Q: The target is Discriminator of mRNA degradation, possibly just one domain of it. The site mixes greasy side chains with charged groups and exposed backbone. How does a binder cover the greasy parts without stranding polar groups that give up their water?

Target: MSRLNFTGKKVKVKSSGKCMLSVWRFDEDREYEILMDRQNDLHISDNRCLALCLCITEDGKRLYALGVESIYSIEVIK

Starting minibinder: MKELLQAILDQLDRNADEFPDGMVLPFAEGVFLIVLMAVMAGNYDQDDLLDIRKAFVRRGRDYPDVRVEDIKRFLREYRDQ

Computed backbone of the complex, before any changes:
């Protein structure tokens, strides 16, 4: 049920590192809606509709960007 | 799925001068490279690309770095399963 607690909520994305191959495009102040994919995993769509997969932390309270958490940090907004 | 995996592999081969097999990338940039190659190929299903990316991360999650040749091996193995 923890995935359902996030569906429909929005996030802000902050870049916390430099990436040579920057492919996702996010605006720091823009809010992005959390959606579910066909496997019921969470994602958001960037400014060009490119999906970024999100995972729930072990404590169930926060989200992280799967595989690229060293670059992007995720802040959940109500 | 097999078509997208082959398209990514073909795109990596086309860009081998910039991303040679021996190149070492921070793991996150390996994820970016897979996604970038799919976008450059222009023939991708977003759900398939999500699945590929999730599989790549789950397989290599504890490694700080990855070689381009390791990415190619992952893609071939995933294609052939």
């Amino acid at each position: 049920m923890s995935r359902l607690n996030f569906t429909g909520k929005k996030v802000k994305v902050k870049s916390s590192g430099k990436c040579m191959l920057s492919v996702w495009r996010f605006d720091e102040d823009r809010e992005y809606e959390i959606l579910m994919d066909r496997q019921n995993d969470l994602h958001i769509s960037d400014n060009r509709c490119l999906a970024l997969c999100l995972c729930i932390t072990e404590d169930g309270k926060r989200l992280y960007a799967l595989g690229v958490e060293s670059i992007y940090s995720i802040e959940v907004i109500k | 799925m097999k078509e997208l995996l082959q398209a990514i592999l073909d795109q990596l081969d086309r860009n081998a001068d910039e991303f040679p097999d021996g190149m070492v990338l921070p793991f996150a940039e390996g994820v970016f490279l897979i996604v970038l190659m799919a976008v450059m190929a222009g023939n991708y299903d977003q759900d398939d690309l999500l699945d590929i990316r999730k599989a790549f991360v789950r397989r290599g999650r504890d490694y700080p770095d990855v070689r381009v040749e390791d990415i190619k091996r992952f893609l071939r193995e995933y294609r052939d399963q």

A: The starting design lays helix 2 against the target's loops around W24 and V68, and helix 3 across its strands and the charged D37, R38 and D41. All structures and outcomes here are computed predictions, not measurements. Swaps always refer to the binder, and each variant is made from and compared with the best design so far.

Q: Binder L25 and L36 graze target M20 and V23, respectively, while binder D51 salt-bridges target R38 and hydrogen-bonds to Q39. What's L25M/L36R/D51E likely to do to binding?

A: Likely nothing, so it is set aside. M25 brushes target L21, R36 rests on V23, and E51 keeps the salt bridge but loses the hydrogen bond. Either acid seems able to reach R38.

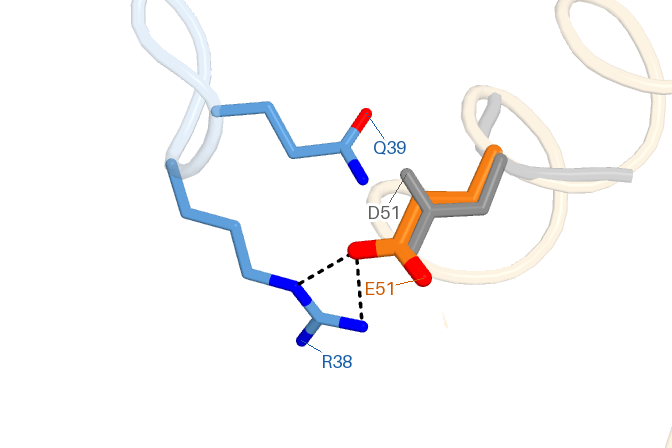
D51E beside target R38 and Q39, with the old side chain gray, the new one orange and target residues blue. Only one of the repeated predictions is pictured each time, with dashes for its possible hydrogen bonds; a bond that most other predictions lack is treated as absent in the text.

Q: Binder L36, in helix 2, only skims target V23. Is L36A harmful or helpful to the complex?

A: Neither; the prediction is roughly neutral. Alanine still skims V23, suggesting that leucine's extra bulk contributes little.

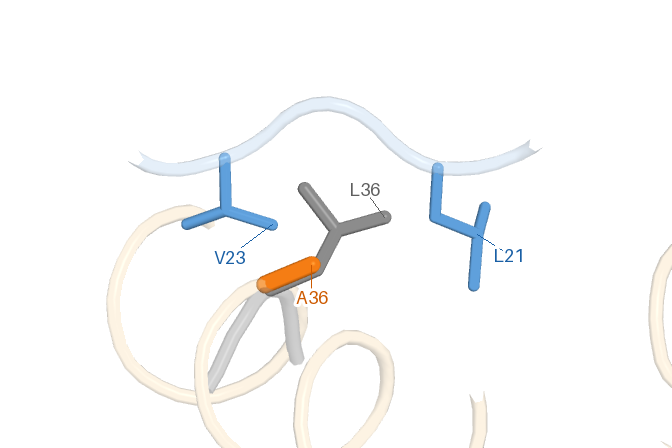
L36A with target L21 and V23.

Q: Binder R58, in helix 3, forms a salt bridge with target D41. Is binding preserved in R58M?

A: Yes, essentially preserved in the model. Methionine makes no lasting contact, but binder K54, already paired with D41, now also lies against it. That may make the arginine redundant.

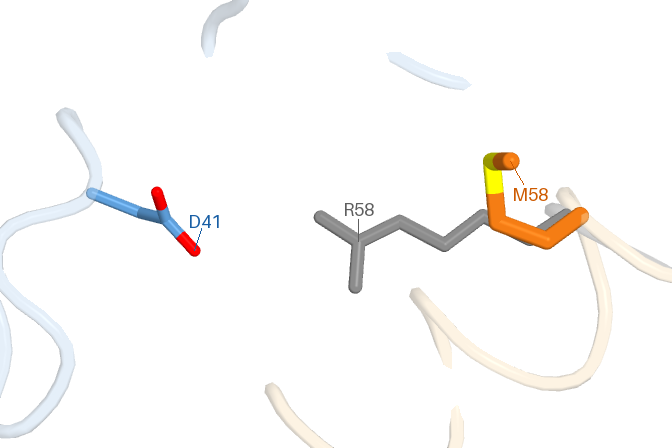
R58M with target D41.

Q: In helix 2, binder V31 rests on target V68, and binder L33 grazes target L21. Is V31T/L33Y a weaker or stronger partner?

A: Apparently neither, by prediction. T31 only brushes target G67 and V68, while Y33 settles against L21, so a small loss may offset a small gain. The starting design remains the best so far.

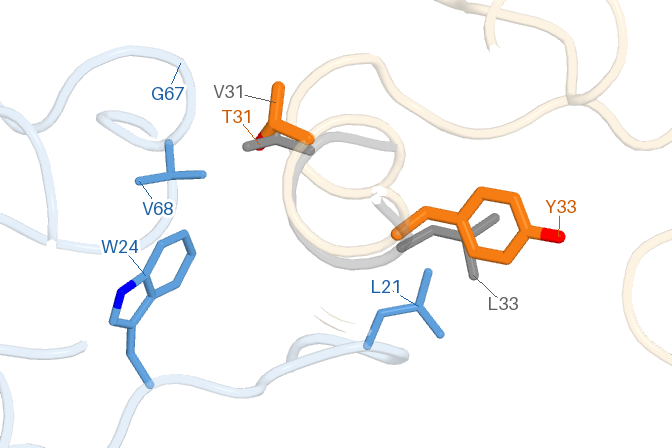
V31T/L33Y with target L21, W24, G67 and V68.

Q: Binder E29 lies against target C19 and M20 and hydrogen-bonds to M20's backbone. Binder V35 sits against target V23, W24 and L50. What's E29A/V35F likely to do?

A: Likely diminish binding, so it is dropped. The model cannot place this variant reliably, leaving no contacts to interpret. Alanine removes a polar side chain and phenylalanine may crowd the site, but neither can be blamed alone.

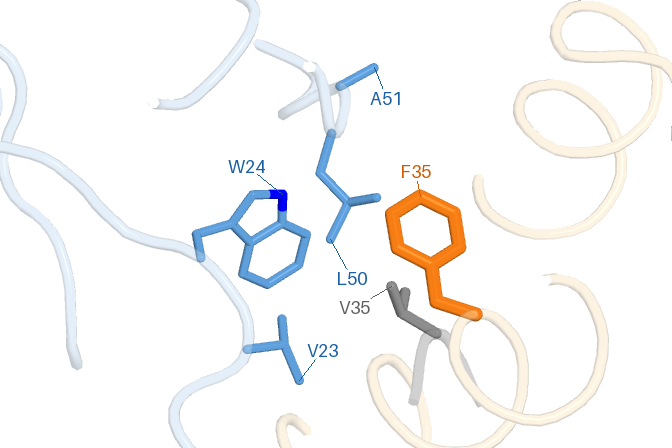
V35F with target V23, W24, L50 and A51.

Q: Binder F32 nestles among target C19, L21, S22, V23, W24, V68, I71 and Y72. Binder D47 leans on target R38, and binder Y78, in helix 4, has no lasting contact. Is F32E/D47Q/Y78M harmful or helpful?

A: Helpful, the prediction says, and it becomes the best design so far. E32 keeps much of the ring's packing and hydrogen-bonds to target Y72 and the V23 backbone. Q47 hydrogen-bonds to target D37 and the R38 backbone, while M78 stays off the interface.

The greasy-looking pocket offers polar partners that phenylalanine cannot satisfy, and glutamine removes a negative charge near D37. Both could help, though the credit cannot be divided.

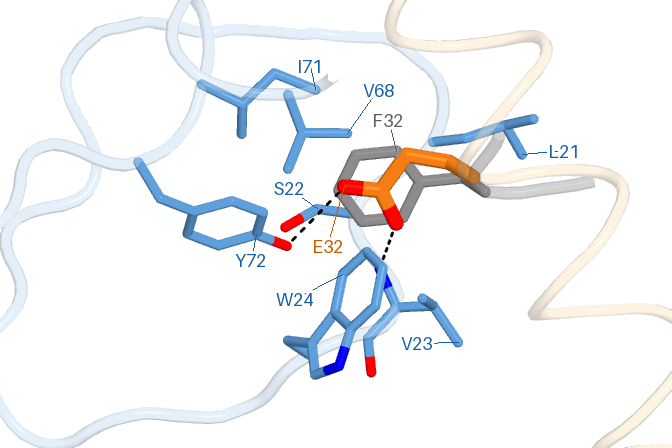
F32E with target L21, S22, V23, W24, V68, I71 and Y72.

Q: Binder V35 contacts target V23, W24 and L50. Is binding preserved in V35L?

A: Yes, it is predicted to be essentially preserved. Leucine keeps V23 and W24 but lets go of target L50. A slightly larger aliphatic group seems to fit without benefit, so valine stays.

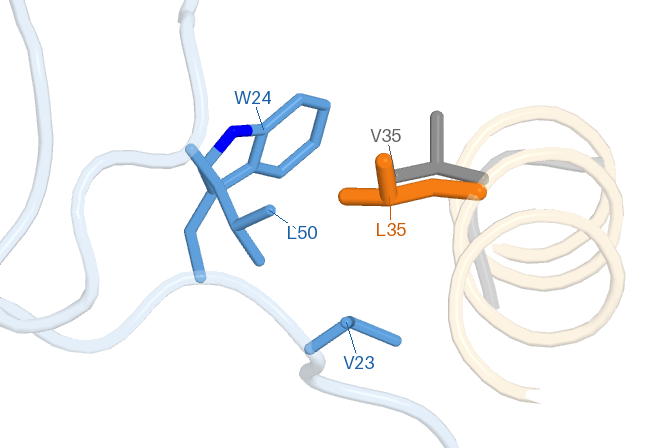
V35L with target V23, W24 and L50.

Q: Binder F19, in a loop, and L33 both rest on target L21, while binder E32 hydrogen-bonds to target V23 and Y72. Is F19L/E32R/L33G a weaker or stronger partner?

A: Far weaker, it appears from the model, which finds no dependable placement. Arginine is longer, oppositely charged and unable to accept hydrogen bonds as glutamate does. Glycine can loosen a helix, and both flanking swaps reduce the cover for L21. Any of these could contribute, and none is kept.

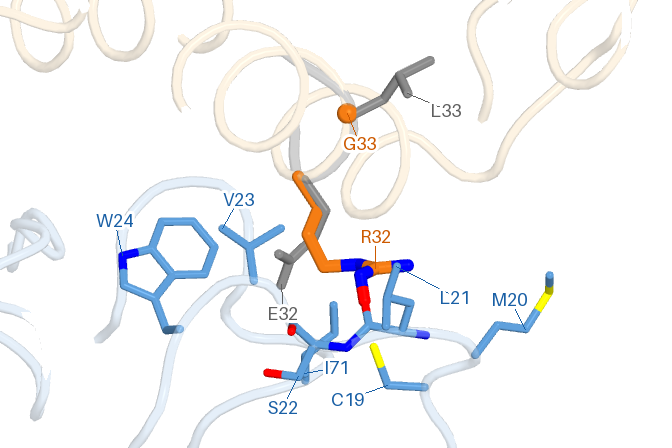
E32R/L33G with target C19, M20, L21, S22, V23, W24 and I71.

Q: Binder R53, in helix 3, lies against target W24 and hydrogen-bonds to the L66 backbone. What's R53Q likely to do?

A: Likely enhance binding, by a large margin, so it is carried forward. Q53 keeps W24 but gives up the L66 bond. Elsewhere, binder E32 fits against target Y72, and binder Q47 loses its bond to target D37.

Those contacts hardly explain so large a gain. Perhaps a shorter, neutral side chain is easier to bury here than arginine.

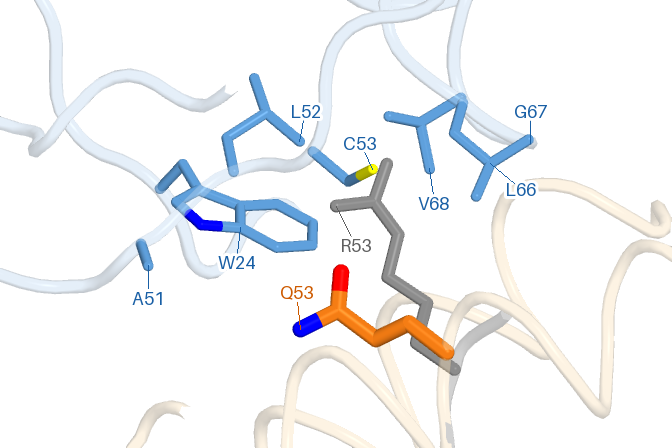
R53Q with target W24, A51, L52, C53, L66, G67 and V68.

Q: In helix 3, binder L49 grazes target L50, and binder V57 covers target L66 and G67. Is L49M/V57Q harmful or helpful?

A: Neither; roughly neutral as computed, and it is not adopted. M49 has no lasting contact, and Q57 keeps only L66. Small gains and losses elsewhere may cancel out.

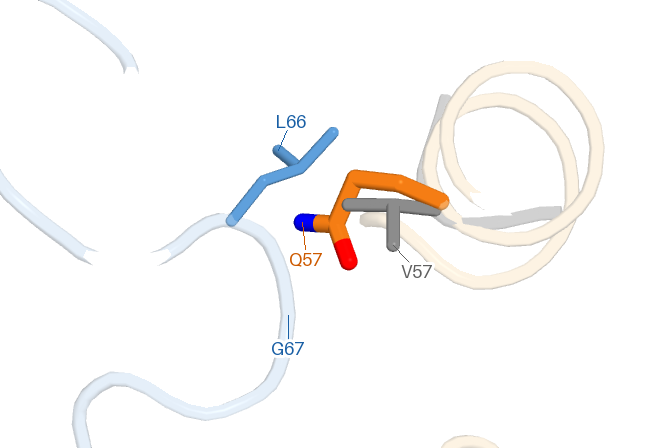
V57Q with target L66 and G67.

Q: Binder K2, in helix 1, is off the interface. Binder Q46, in helix 3, hydrogen-bonds to the backbone of target C49 and A51. Is binding preserved in K2R/Q46N?

A: Preserved and improved, according to the prediction, making this the best design so far. N46 keeps both bonds and fits against A51. Binder Q53 now bonds to the backbone of target A51 and C53, though binder E29 loses a bond to the target L21 backbone.

The shorter amide may seat helix 3 better along the strand. R2 makes no contact, but its share is not isolated.

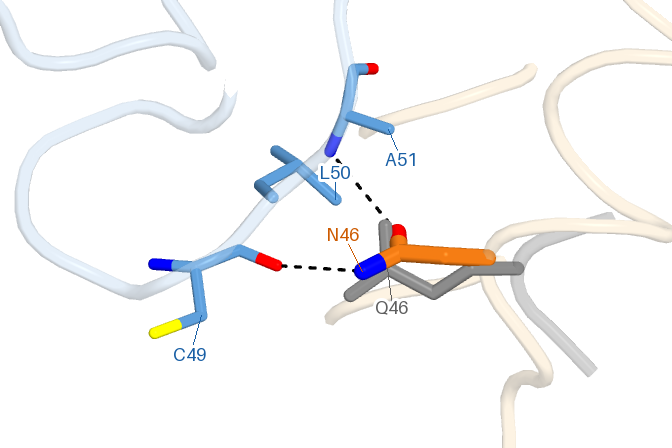
Q46N with target C49, L50 and A51.

Q: Binder F27, in helix 2, just brushes target G67. Is F27H a weaker or stronger partner?

A: Apparently neither, in the model. Histidine loses that faint contact, which probably contributes little.

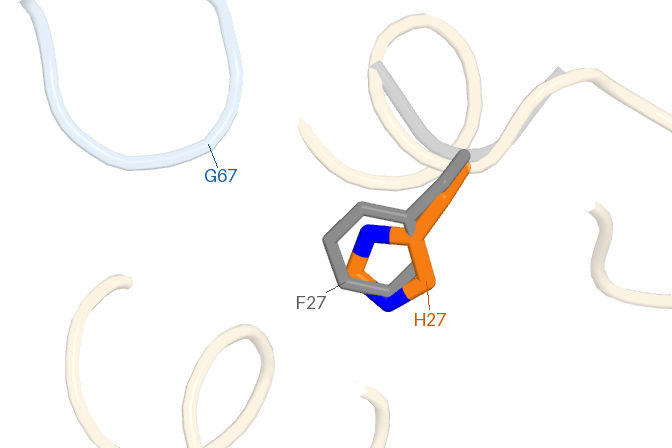
F27H with target G67.

Q: Binder F27 still brushes target G67, and binder D70, in helix 4, has no lasting contact. What's F27Y/D70Q likely to do?

A: Likely nothing. Neither new residue engages the target, and binder Q53 loses its bond to target C53 without evident cost. Both positions seem peripheral.

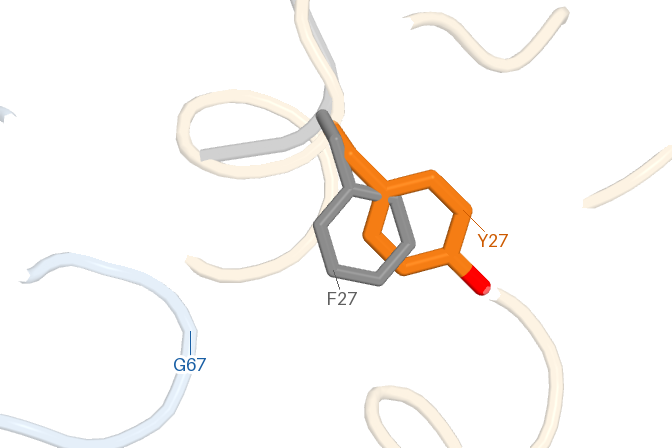
F27Y with target G67.

Q: Binder L50, in helix 3, sits among target D37, H43, A51 and C53. Is L50W harmful or helpful?

A: Harmful, and severely so in the prediction. Tryptophan touches the same residues, but binder N46 loses its backbone bonds to target C49 and A51, and binder Y44 leaves target L50. The bulky ring probably props the helix away from the strand, so leucine stays.

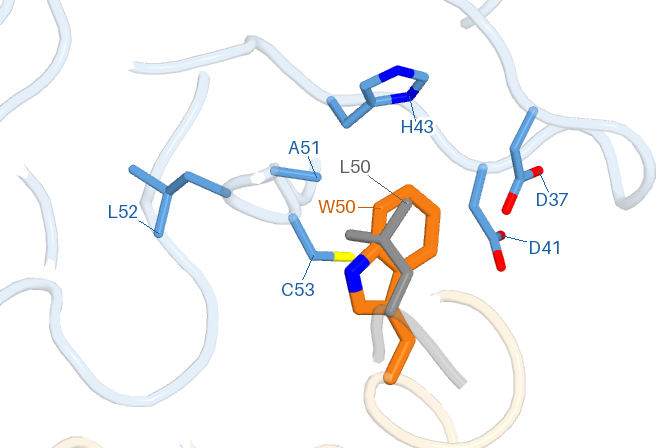
L50W with target D37, D41, H43, A51, L52 and C53.

Q: Binder A28 tucks against target V68 and I71, binder L50 fills that same hollow by target A51, and binder V57 covers target L66 and G67. Is binding preserved in A28G/L50V/V57M?

A: No, predicted binding is greatly reduced, and the variant is dropped. G28 and V50 only graze their neighbours, M57 keeps its contacts, and binder Q53 loses its bond to target A51. The smaller side chains probably leave gaps, and both glycine and valine suit helices less well. No single swap can be blamed.

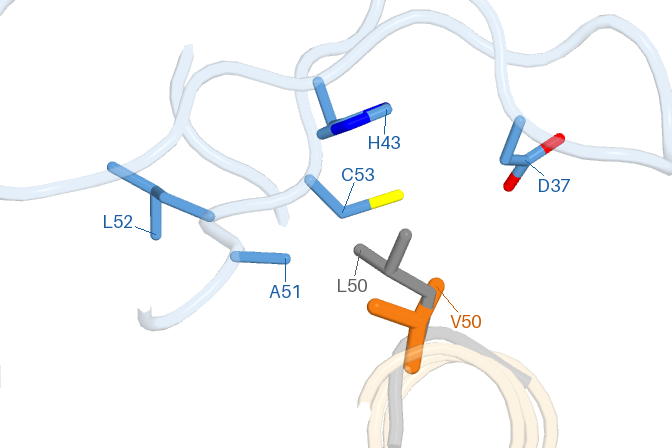
L50V with target D37, H43, A51, L52 and C53.

Q: Binder F27 skims target G67, and binder R58 by now has no lasting contact. Is F27Y/R58K a weaker or stronger partner?

A: Apparently neither, as computed. Neither replacement engages the target, consistent with the earlier tolerance at both positions.

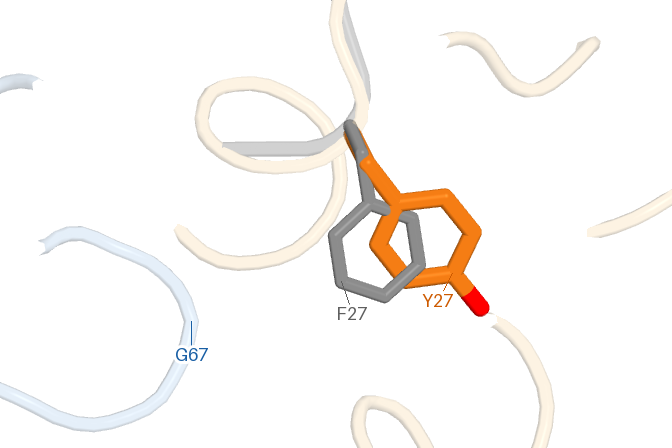
F27Y with target G67.

Q: Binder R14, in helix 1, does not engage the target. What's R14K likely to do?

A: Likely nothing. Lysine keeps the charge and is just as remote, so the swap is set aside.

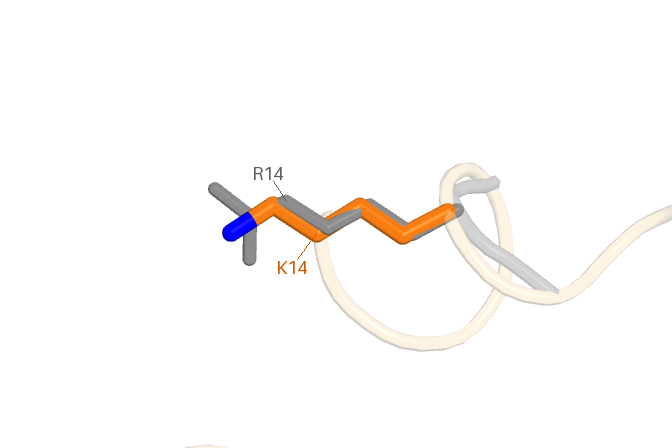
R14K, with no target residue close enough to draw.

Q: Which design is best overall?

A: The one carrying K2R/F32E/Q46N/D47Q/R53Q/Y78M. It is predicted to bind far better than the start, with a confidently modelled interface.

Final design: MRELLQAILDQLDRNADEFPDGMVLPFAEGVELIVLMAVMAGNYDNQDLLDIQKAFVRRGRDYPDVRVEDIKRFLREMRDQ

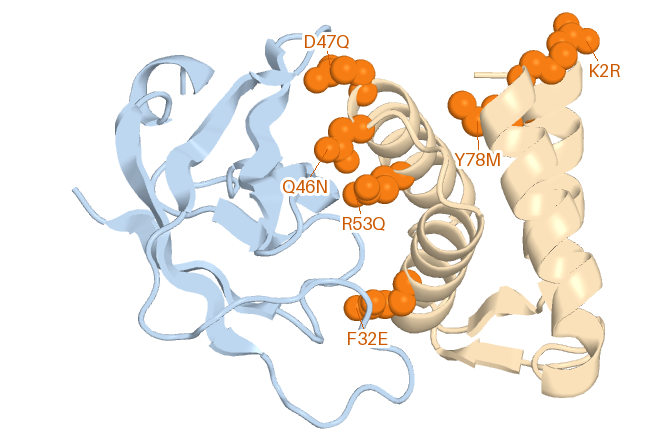
The final complex, with the target pale blue, the binder pale orange and side chains that differ from the start as orange spheres.

Q: What does this target want from a binder?

A: The predictions favor close-fitting nonpolar side chains alongside polar ones that reach the target's backbone. On helix 2, that means glutamate at binder position 32 for target V23 and Y72, and valine or leucine at 35. Binder A28, E29, F19 and L33 are worth retaining, though the evidence comes from combined swaps.

On helix 3, they favor leucine at 50, surrounded by neutral amides: N46, Q47 and, most clearly, Q53. The best design also keeps binder D48 and D51 paired with target R38, and binder K54 with target D37 and D41. Binder positions 14, 27, 36, 58 and 70 tolerate the changes tried.

Avoid arginine at 53 and tryptophan at 50. Be wary of shrinking 50, of arginine at 32, of phenylalanine at 35 and of glycine in helix 2, each of which appears in a combination predicted to bind worse.